# Reviewing a minibinder against an Aneurinibacillus spore coat protein

A glutamate stands out on the helical face of this Aneurinibacillus spore coat protein: a negative charge among nonpolar side chains, which the starting binder meets with a lysine and a tyrosine. The binder has 63 residues and forms two helices.

Target sequence: MPVTDKQIAEELLAHEKMMVMAYAQTITETSCPELSQGFQQLLNHSIQNVAEVAQVMTASGWTAPRYALPDEIGQVATQASQANRNLQQVVTAWQAAEASSAHTEAKQQAGQ

Starting binder: MPPKSARNEILEAIIEVFEEQMEELKELLKEFEDDPEMQKILEIMLKGYQKKFREVKKLKKKI

A model of the two together, with the target as the first chain:
Amino acid sequence: MPVTDKQIAEELLAHEKMMVMAYAQTITETSCPELSQGFQQLLNHSIQNVAEVAQVMTASGWTAPRYALPDEIGQVATQASQANRNLQQVVTAWQAAEASSAHTEAKQQAGQ
Amino acid sequence: MPPKSARNEILEAIIEVFEEQMEELKELLKEFEDDPEMQKILEIMLKGYQKKFREVKKLKKKI
């Protein structure tokens, strides 16, 4: 079945909404002020993208279908999962590096 | 605060994710060149990723 332009737009919108959730998770979990502030800017840009895309979809009459074809649902889920997983891996690595730095500092304070 | 080399690697990975997304959006712009609604949506998304790309590069310089 061919994928419609509407269904591609819905996939892009869903992907951006998932990115917003990932940024919010990072903001609430990091102790690094610069990382938190940077991700707040990413969050703001993605929220604006969602709002603007939704306005175009509404103006185009593309807001109605809740169901895509099964193959297209799979494509949205796969693409969104991969992008989210990539970002989560990066955030997890950052958090591990923060924890390692804190552990090293505590070890030095405890002495020899 | 993570060591500078680890911070740079993490932020470079994010930059690569955004570069890949921008390339995909440019390919979609070519694919849907005769679809004015898709062009609007794709341009919004591409501009948004360009802004995010600049923000991550700025963050990398701060850190």

All structures and effects described here are calculated, with no experiment behind them.

That glutamate is target Glu16. The binder's second helix runs past it, from a patch around target Val53 and Trp62 to another around target Leu35, Phe39 and Leu42. Each candidate carries edits to the binder and is compared with the parent sequence, the best design up to that point.

## p.Gln21Ser, p.Ile44Val, p.Tyr49Lys, p.Lys52His

Binder Lys52 forms a salt bridge with target Glu16, to which binder Tyr49 hydrogen-bonds. Ile44 rests on target Glu52 and Val53, while Gln21 is peripheral. The edits are predicted to be strongly deleterious and are dropped.

No reliable bound arrangement emerges. Losing the glutamate's partners is a plausible cause, since histidine is shorter than lysine and mostly uncharged.

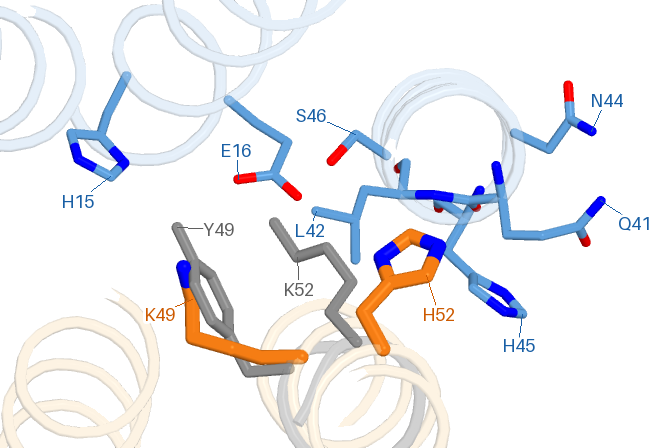
Edits p.Lys52His and p.Tyr49Lys overlaid on the parent's pose near target Glu16, His45 and Ser46, with old side chains gray, new ones orange and target residues blue. Here and below, any dashes link polar atoms that lie close in one sampled model; the text counts only contacts that most of the models share.

## p.Asp35Asn, p.Gly48Thr, p.Leu59Ala, p.Lys62Leu

Binder Leu59 lies against target Glu34, Leu35 and Gly38, and loop residue Asp35 beside target Asp5. Binder Gly48 and Lys62 make only glancing contact. By the model, this candidate is much less likely to bind, so the parent sequence stays.

Its placement is uncertain. Alanine may uncover the surface that leucine filled, or threonine may crowd target Asn49.

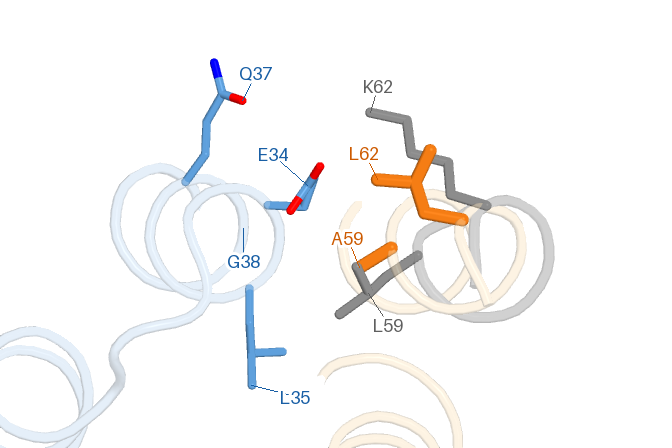
Edits p.Leu59Ala and p.Lys62Leu beside target Glu34, Leu35, Gln37 and Gly38.

## p.Lys40Arg, p.Ile41Leu, p.Glu55Asp, p.Leu59Val

Along the binder's second helix, Lys40 touches target Val56, Ile41 the target's Val53 patch, Glu55 target Gln41, and Leu59 target Leu35. Together the edits are predicted to destabilize the complex severely, and none is kept.

The model finds no dependable pose. Each edit preserves chemical class, suggesting that length or branching matters somewhere along this helix.

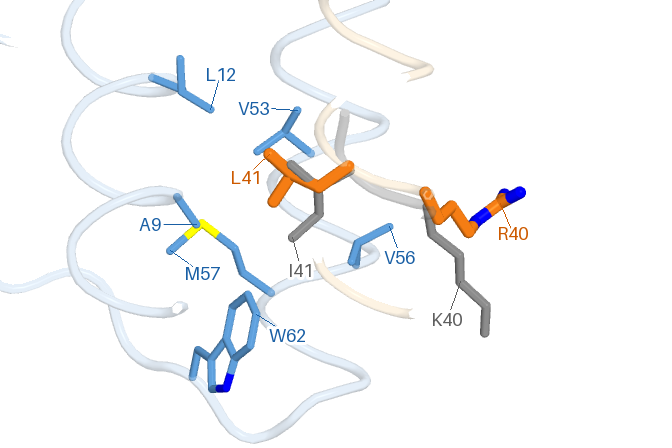
Edits p.Ile41Leu and p.Lys40Arg near target Val53, Val56 and Trp62.

## p.Ile14Leu, p.Val17Phe

On the binder's first helix, Ile14 contacts target Phe39 and Val90, while Val17 hardly reaches target Asn86. The modelled interaction gets stronger, and both edits enter the parent sequence.

Leu14 stays on target Phe39, and Phe17 extends to target Met19 and Ala83. The ring probably buries surface beyond valine's reach, though neither edit is tested alone.

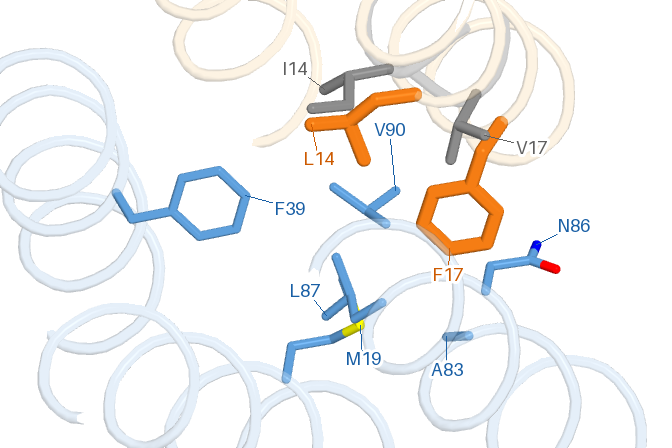
Edits p.Ile14Leu and p.Val17Phe among target Met19, Phe39 and Ala83.

## p.Leu11Tyr, p.Glu31Ile, p.Glu37Ile

Binder Leu11 grazes target Trp94, Glu31 sits near the like charge of target Glu72, and Glu37 touches target Ser60. The set is predicted to be neutral and is not adopted.

Tyr11 hydrogen-bonds to target Glu34, and Ile37 meets target Ser60 and Trp62. Contacts lost near the binder's N-terminus may offset these gains.

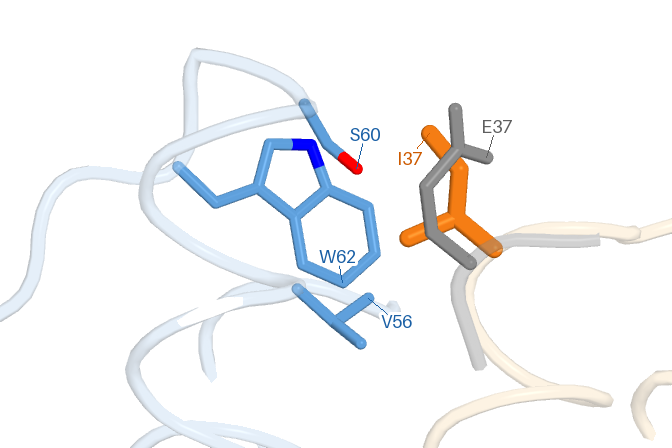
Edit p.Glu37Ile beside target Ser60 and Trp62.

## p.Phe17Gln, p.Met38Tyr

Binder Phe17 covers target Met19 and Ala83, and Met38 lies on target Asp5, Ile8 and Ala9. This pair is predicted to be harmful and is discarded.

Tyr38 keeps methionine's partners, whereas Gln17 only brushes target Asn86. Lost nonpolar contact at position 17 is the likelier explanation, although tyrosine may also fit poorly.

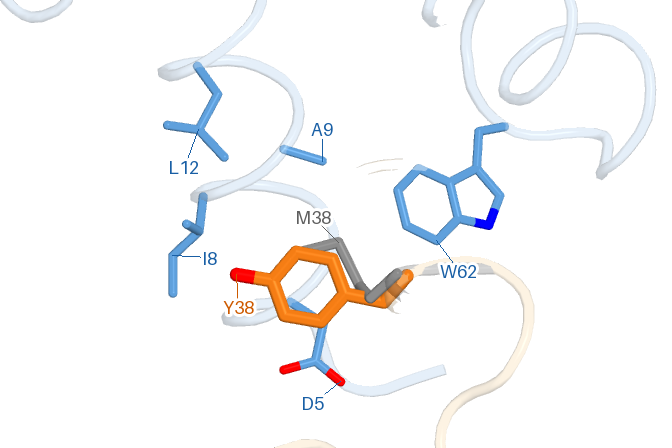
Edit p.Met38Tyr against target Asp5, Ile8 and Ala9.

## p.Arg7Asn, p.Ile10Leu, p.Ile41Val

Binder Arg7 and Ile10 both lean on target Trp94, while Ile41 contacts target Val53, Val56 and Trp62. The candidate is more likely to bind, by the model, and becomes the parent sequence.

Asn7 hydrogen-bonds to target Trp94, binder Leu10 and Leu11 now reach target Phe39, and Val41 retains the target's valines. Closer packing of leucines around the phenylalanine ring may explain the gain, but the edits cannot be separated.

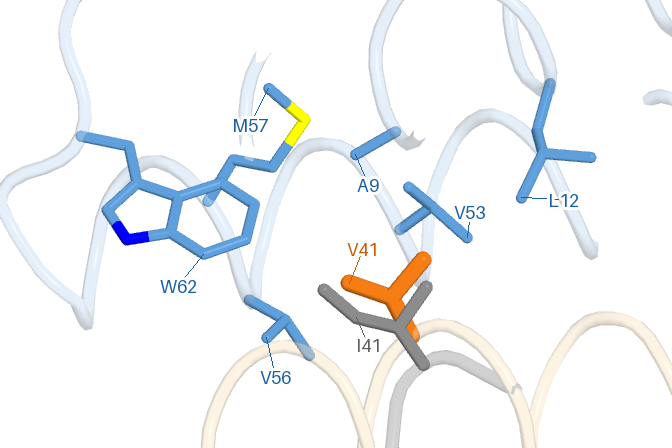
Edit p.Ile41Val facing target Val53, Val56 and Trp62.

## p.Leu14Trp, p.Met38Ser

Binder Leu14 sits on target Phe39 and Leu87, and Met38 on target Asp5, Ile8 and Trp62. With these edits the modelled interaction gets weaker, leaving the parent sequence in place.

Trp14 spreads across target Met19, Ala22, Tyr23 and Phe39, but binder Phe17 loses target Ala83 and Leu87. Ser38 scarcely reaches the target. Either displacement by the indole or a gap left by serine could be responsible.

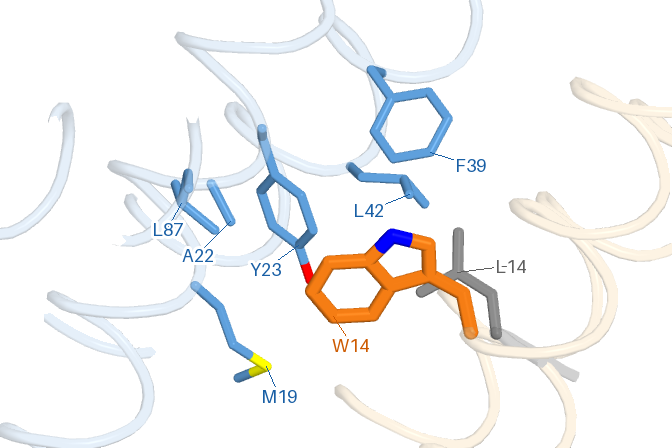
Edit p.Leu14Trp among target Met19, Tyr23 and Phe39.

## p.Glu24Arg, p.Val41Trp

Binder Glu24 skims target Thr78 and Gln79, while Val41 nestles against target Val53 and Val56. The edits are predicted to be very harmful and are rejected.

Arg24 hydrogen-bonds to the backbone of target Val76, and Trp41 touches target Ala9, Val53, Met57 and Trp62. These added contacts do not explain the decline; tryptophan may be too bulky for a space that suits valine.

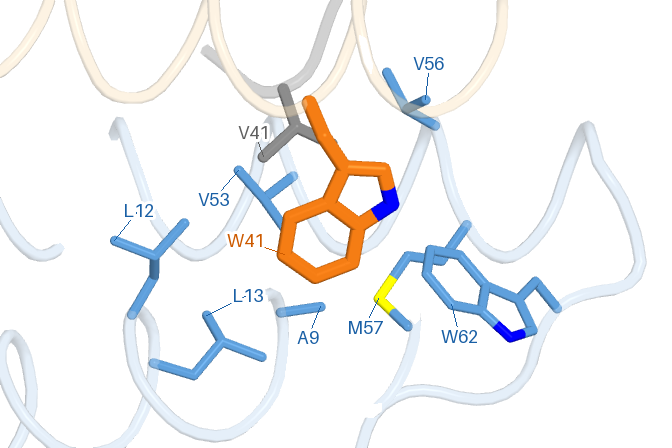
Edit p.Val41Trp among target Ala9, Val53, Met57 and Trp62.

## p.Phe18Tyr, p.Glu37Thr, p.Glu55Val, p.Ile63Val

Binder Phe18 lightly touches target Tyr23, Glu37 meets target Ser60 and Trp62, Glu55 target Gln41, and Ile63 target Cys32 and Leu35. The modelled interaction is essentially unchanged, and the parent sequence stands.

Tyr18 and Thr37 hydrogen-bond to target Tyr23 and Ser60 respectively, and Val55 adds target Gly38 and Leu42. The shorter Val63 largely loses contact, perhaps cancelling those gains.

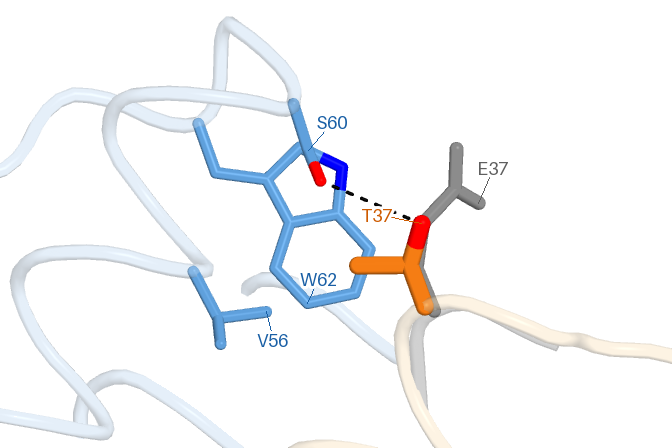
Edit p.Glu37Thr next to target Ser60 and Trp62.

## p.Lys51Ala, p.Glu55Arg

Binder Lys51 lies along target His45, and Glu55 along target Gln41. Replacing both is predicted to be harmless, but brings no gain and is not retained.

Ala51 withdraws from target His45 as Arg55 hydrogen-bonds to it, so one contact may stand in for the other.

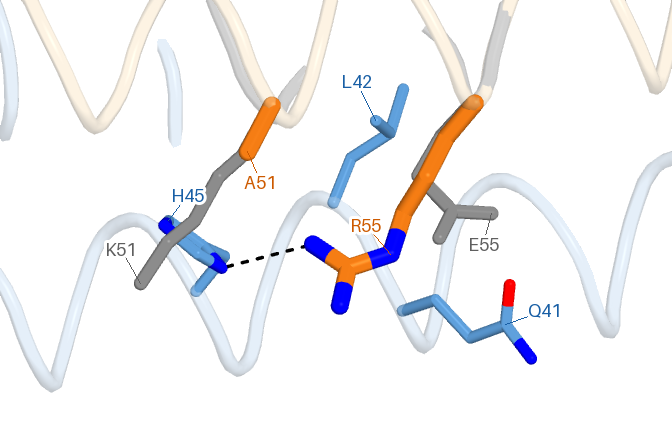
Edits p.Glu55Arg and p.Lys51Ala near target Gln41 and His45.

## p.Leu14Ala, p.Met45Asn, p.Val56Ile, p.Leu59Met

Binder Leu14 and Leu59 both contact target Phe39, Val56 meets target Leu42, and Met45 spans target Leu12, Glu16 and Val53. The modelled interaction gets much weaker, and the candidate is set aside.

Ala14 loses steady contact and Asn45 keeps only target Leu12, while Ile56 and Met59 remain engaged. Reduced hydrophobic burial at binder positions 14 and 45 is a likely cause.

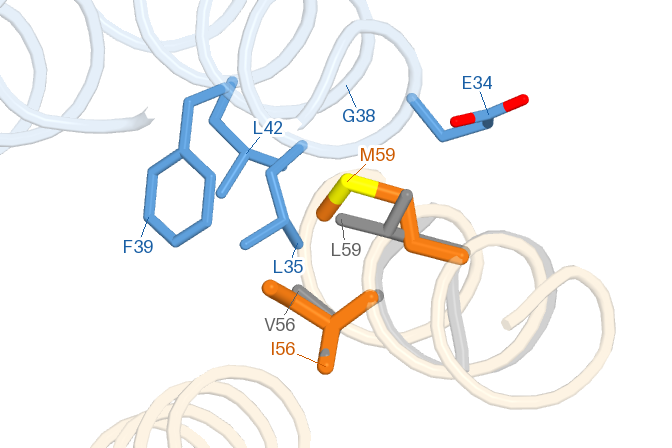
Edits p.Leu59Met and p.Val56Ile against target Leu35, Phe39 and Leu42.

## p.Ala13Gly, p.Phe32Lys, p.Lys40Asn

Binder Ala13 touches target Val90, Phe32 covers target Asp5 and Ile8, and Lys40 meets target Val56. The combination is predicted to be deleterious and goes no further.

Lys32 forms a salt bridge with target Asp5 but leaves target Ile8, and binder Tyr49 loses its hydrogen bond to target Glu16. An exposed ion pair may not repay lost aromatic packing, and glycine may loosen the helix.

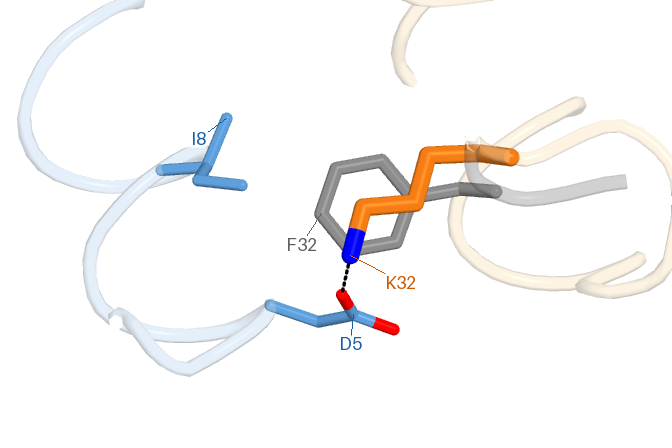
Edit p.Phe32Lys beside target Asp5 and Ile8.

## p.Pro3Glu, p.Ala13Asp, p.Glu37Thr, p.Glu55Val

Binder Pro3 has no lasting partner, Ala13 touches target Val90, Glu37 target Ser60 and Trp62, and Glu55 target Gln41. These edits are predicted to stabilize the complex, and all join the parent sequence.

The binder shifts, giving up contacts with target Leu87, Val90 and Trp94. Glu3 hydrogen-bonds to target Ser31 and Thr37 to target Ser60, while Val55 covers target Gly38, Gln41 and Leu42. Because Thr37 and Val55 also appear in a neutral candidate, the gain probably depends on the accompanying edits or the shift.

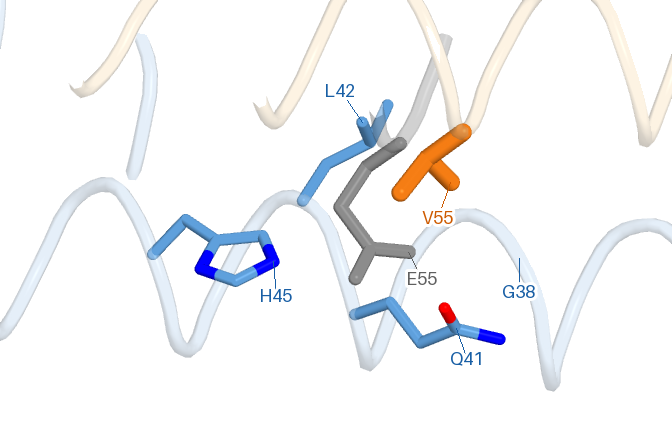
Edit p.Glu55Val facing target Gly38, Gln41 and Leu42.

## p.Glu9Met, p.Leu11Val, p.Pro36Gly, p.Lys52Arg

Binder Leu11 rests on target Leu35 and Phe39, and Lys52 bonds to target Glu16 and Ser46. Binder Glu9 and Pro36 lie outside the interface. By the model, binding is about as likely as before, so nothing is carried forward.

Arg52 preserves the salt bridge and adds a hydrogen bond to target Asn49, while Val11 loses most contact. A long cation of either kind seems to suit the glutamate.

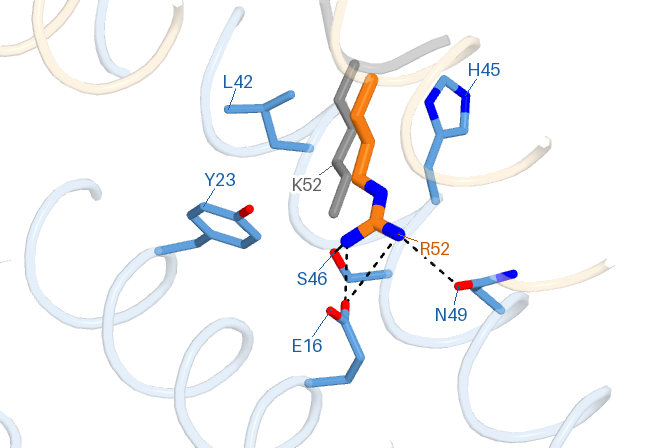
Edit p.Lys52Arg near target Glu16, Ser46 and Asn49.

## p.Ala6Leu, p.Leu25Met

Binder Ala6 makes no persistent contact, and Leu25 meets target Leu12. The pair is predicted to be neutral, and the parent sequence remains.

Leu6 finds no partner either, and Met25 takes over the same contact, apparently an even exchange of nonpolar side chains.

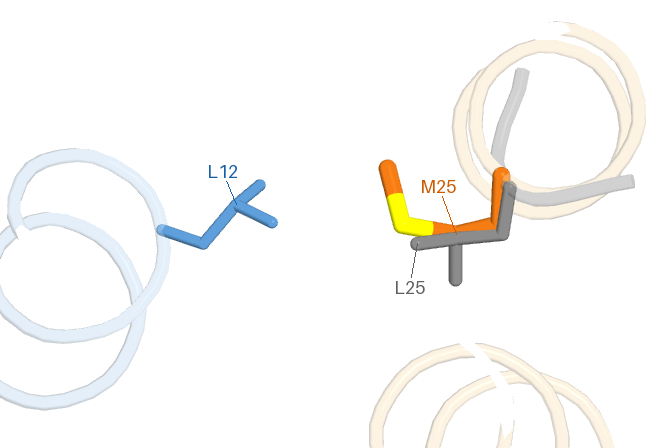
Edit p.Leu25Met against target Leu12.

## p.Glu31Ser, p.Thr37Val

Binder Glu31 is free of the target, while Thr37 hydrogen-bonds to target Ser60 and touches target Trp62. The modelled interaction holds steady, and neither edit is kept.

Val37 contacts the same residues without a hydroxyl, suggesting that the hydrogen bond is dispensable.

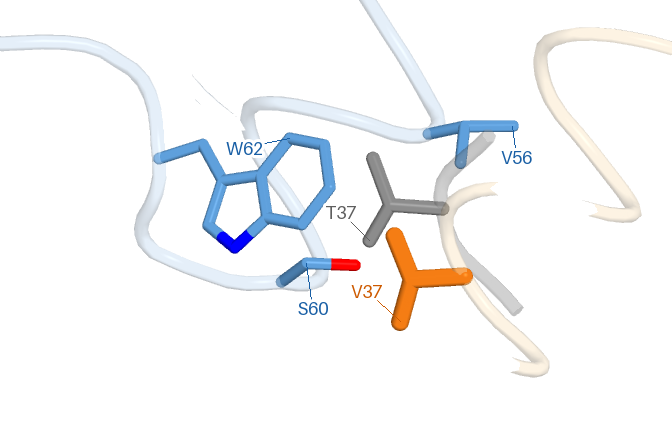
Edit p.Thr37Val beside target Ser60 and Trp62.

## p.Phe17Tyr, p.Asp35His

Binder Phe17 now lies on target His15 and Met19, and Asp35 sits close to the similarly charged target Asp5. The edits are predicted to be harmless rather than helpful and are left out.

Tyr17 keeps its packing and hydrogen-bonds to target His15, while His35 hydrogen-bonds to target Asp5. The contacts do not explain why no benefit follows.

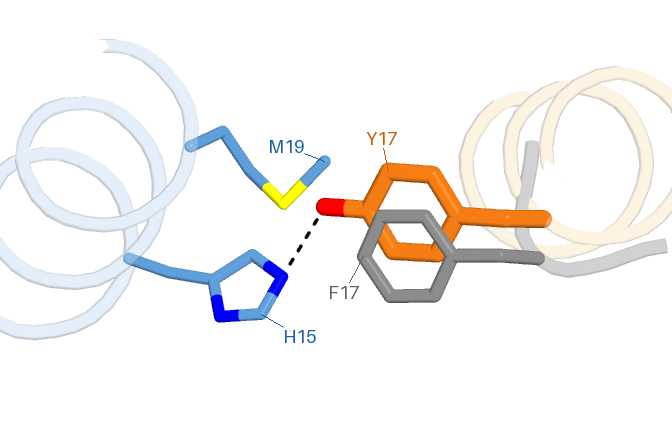
Edit p.Phe17Tyr over target His15 and Met19.

## p.Phe17Leu, p.Leu28Phe

Binder Phe17 covers target His15 and Met19, and Leu28 just reaches target Ile8. This candidate is predicted to be neutral and does not replace the parent sequence.

Leu17 retains target Met19, and Phe28 settles onto target Ile8. Position 17 may need nonpolar bulk more than a ring, unless binder Phe28 masks a loss.

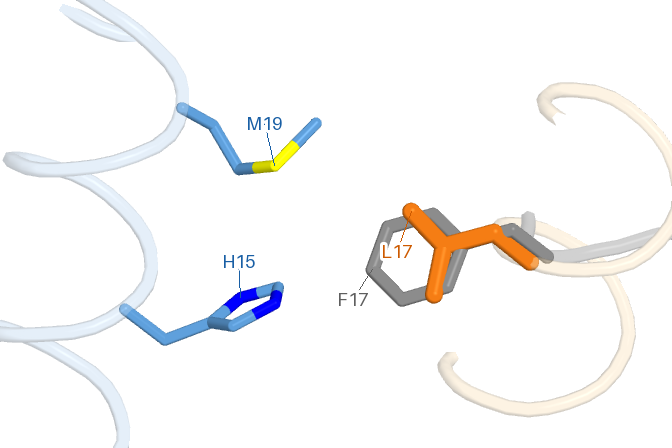
Edit p.Phe17Leu near target His15 and Met19.

## The resulting design

The best design carries p.Pro3Glu, p.Arg7Asn, p.Ile10Leu, p.Ala13Asp, p.Ile14Leu, p.Val17Phe, p.Glu37Thr, p.Ile41Val and p.Glu55Val. By the model, it is far more likely to bind than the starting binder, and its interface is predicted with confidence.

Final binder: MPEKSANNELLEDLIEFFEEQMEELKELLKEFEDDPTMQKVLEIMLKGYQKKFRVVKKLKKKI

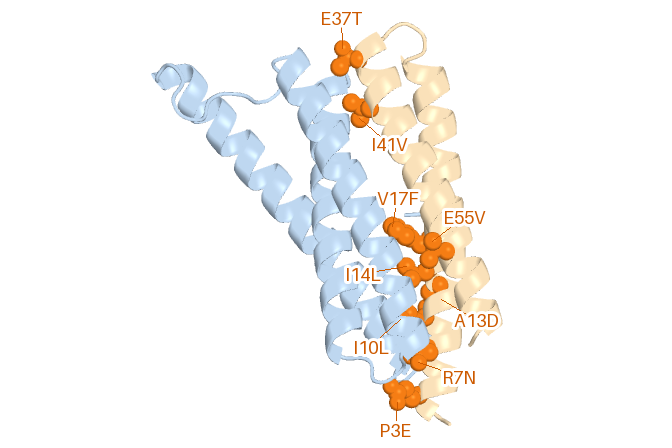
The whole final complex, with the target pale blue, the binder pale orange and side chains that differ from the start as orange spheres.

## What this target wants from a binder

Every candidate combines edits, so preferences at single positions are inferences. The predictions favor medium-sized nonpolar side chains around target Leu35 and Phe39, supplied by leucines at binder positions 10, 11, 14 and 59. They also favor Phe, Tyr or Leu at position 17 against target Met19, and a compact valine at 41 against target Val53 and Val56. Binder Phe32, Met38 and Met45 appear worth preserving for their packing.

For target Glu16, the predictions favor Lys or Arg at binder position 52, supported by binder Tyr49. Binder positions 37 and 55 accept varied chemistry, and extra peripheral hydrogen bonds bring no consistent gain.

The predictions disfavor candidates that put tryptophan at binder position 14 or 41, shorten binder Leu59, remove the glutamate's partners, or trade the nonpolar side chains at binder positions 14, 17, 32, 38 and 45 for small or polar ones.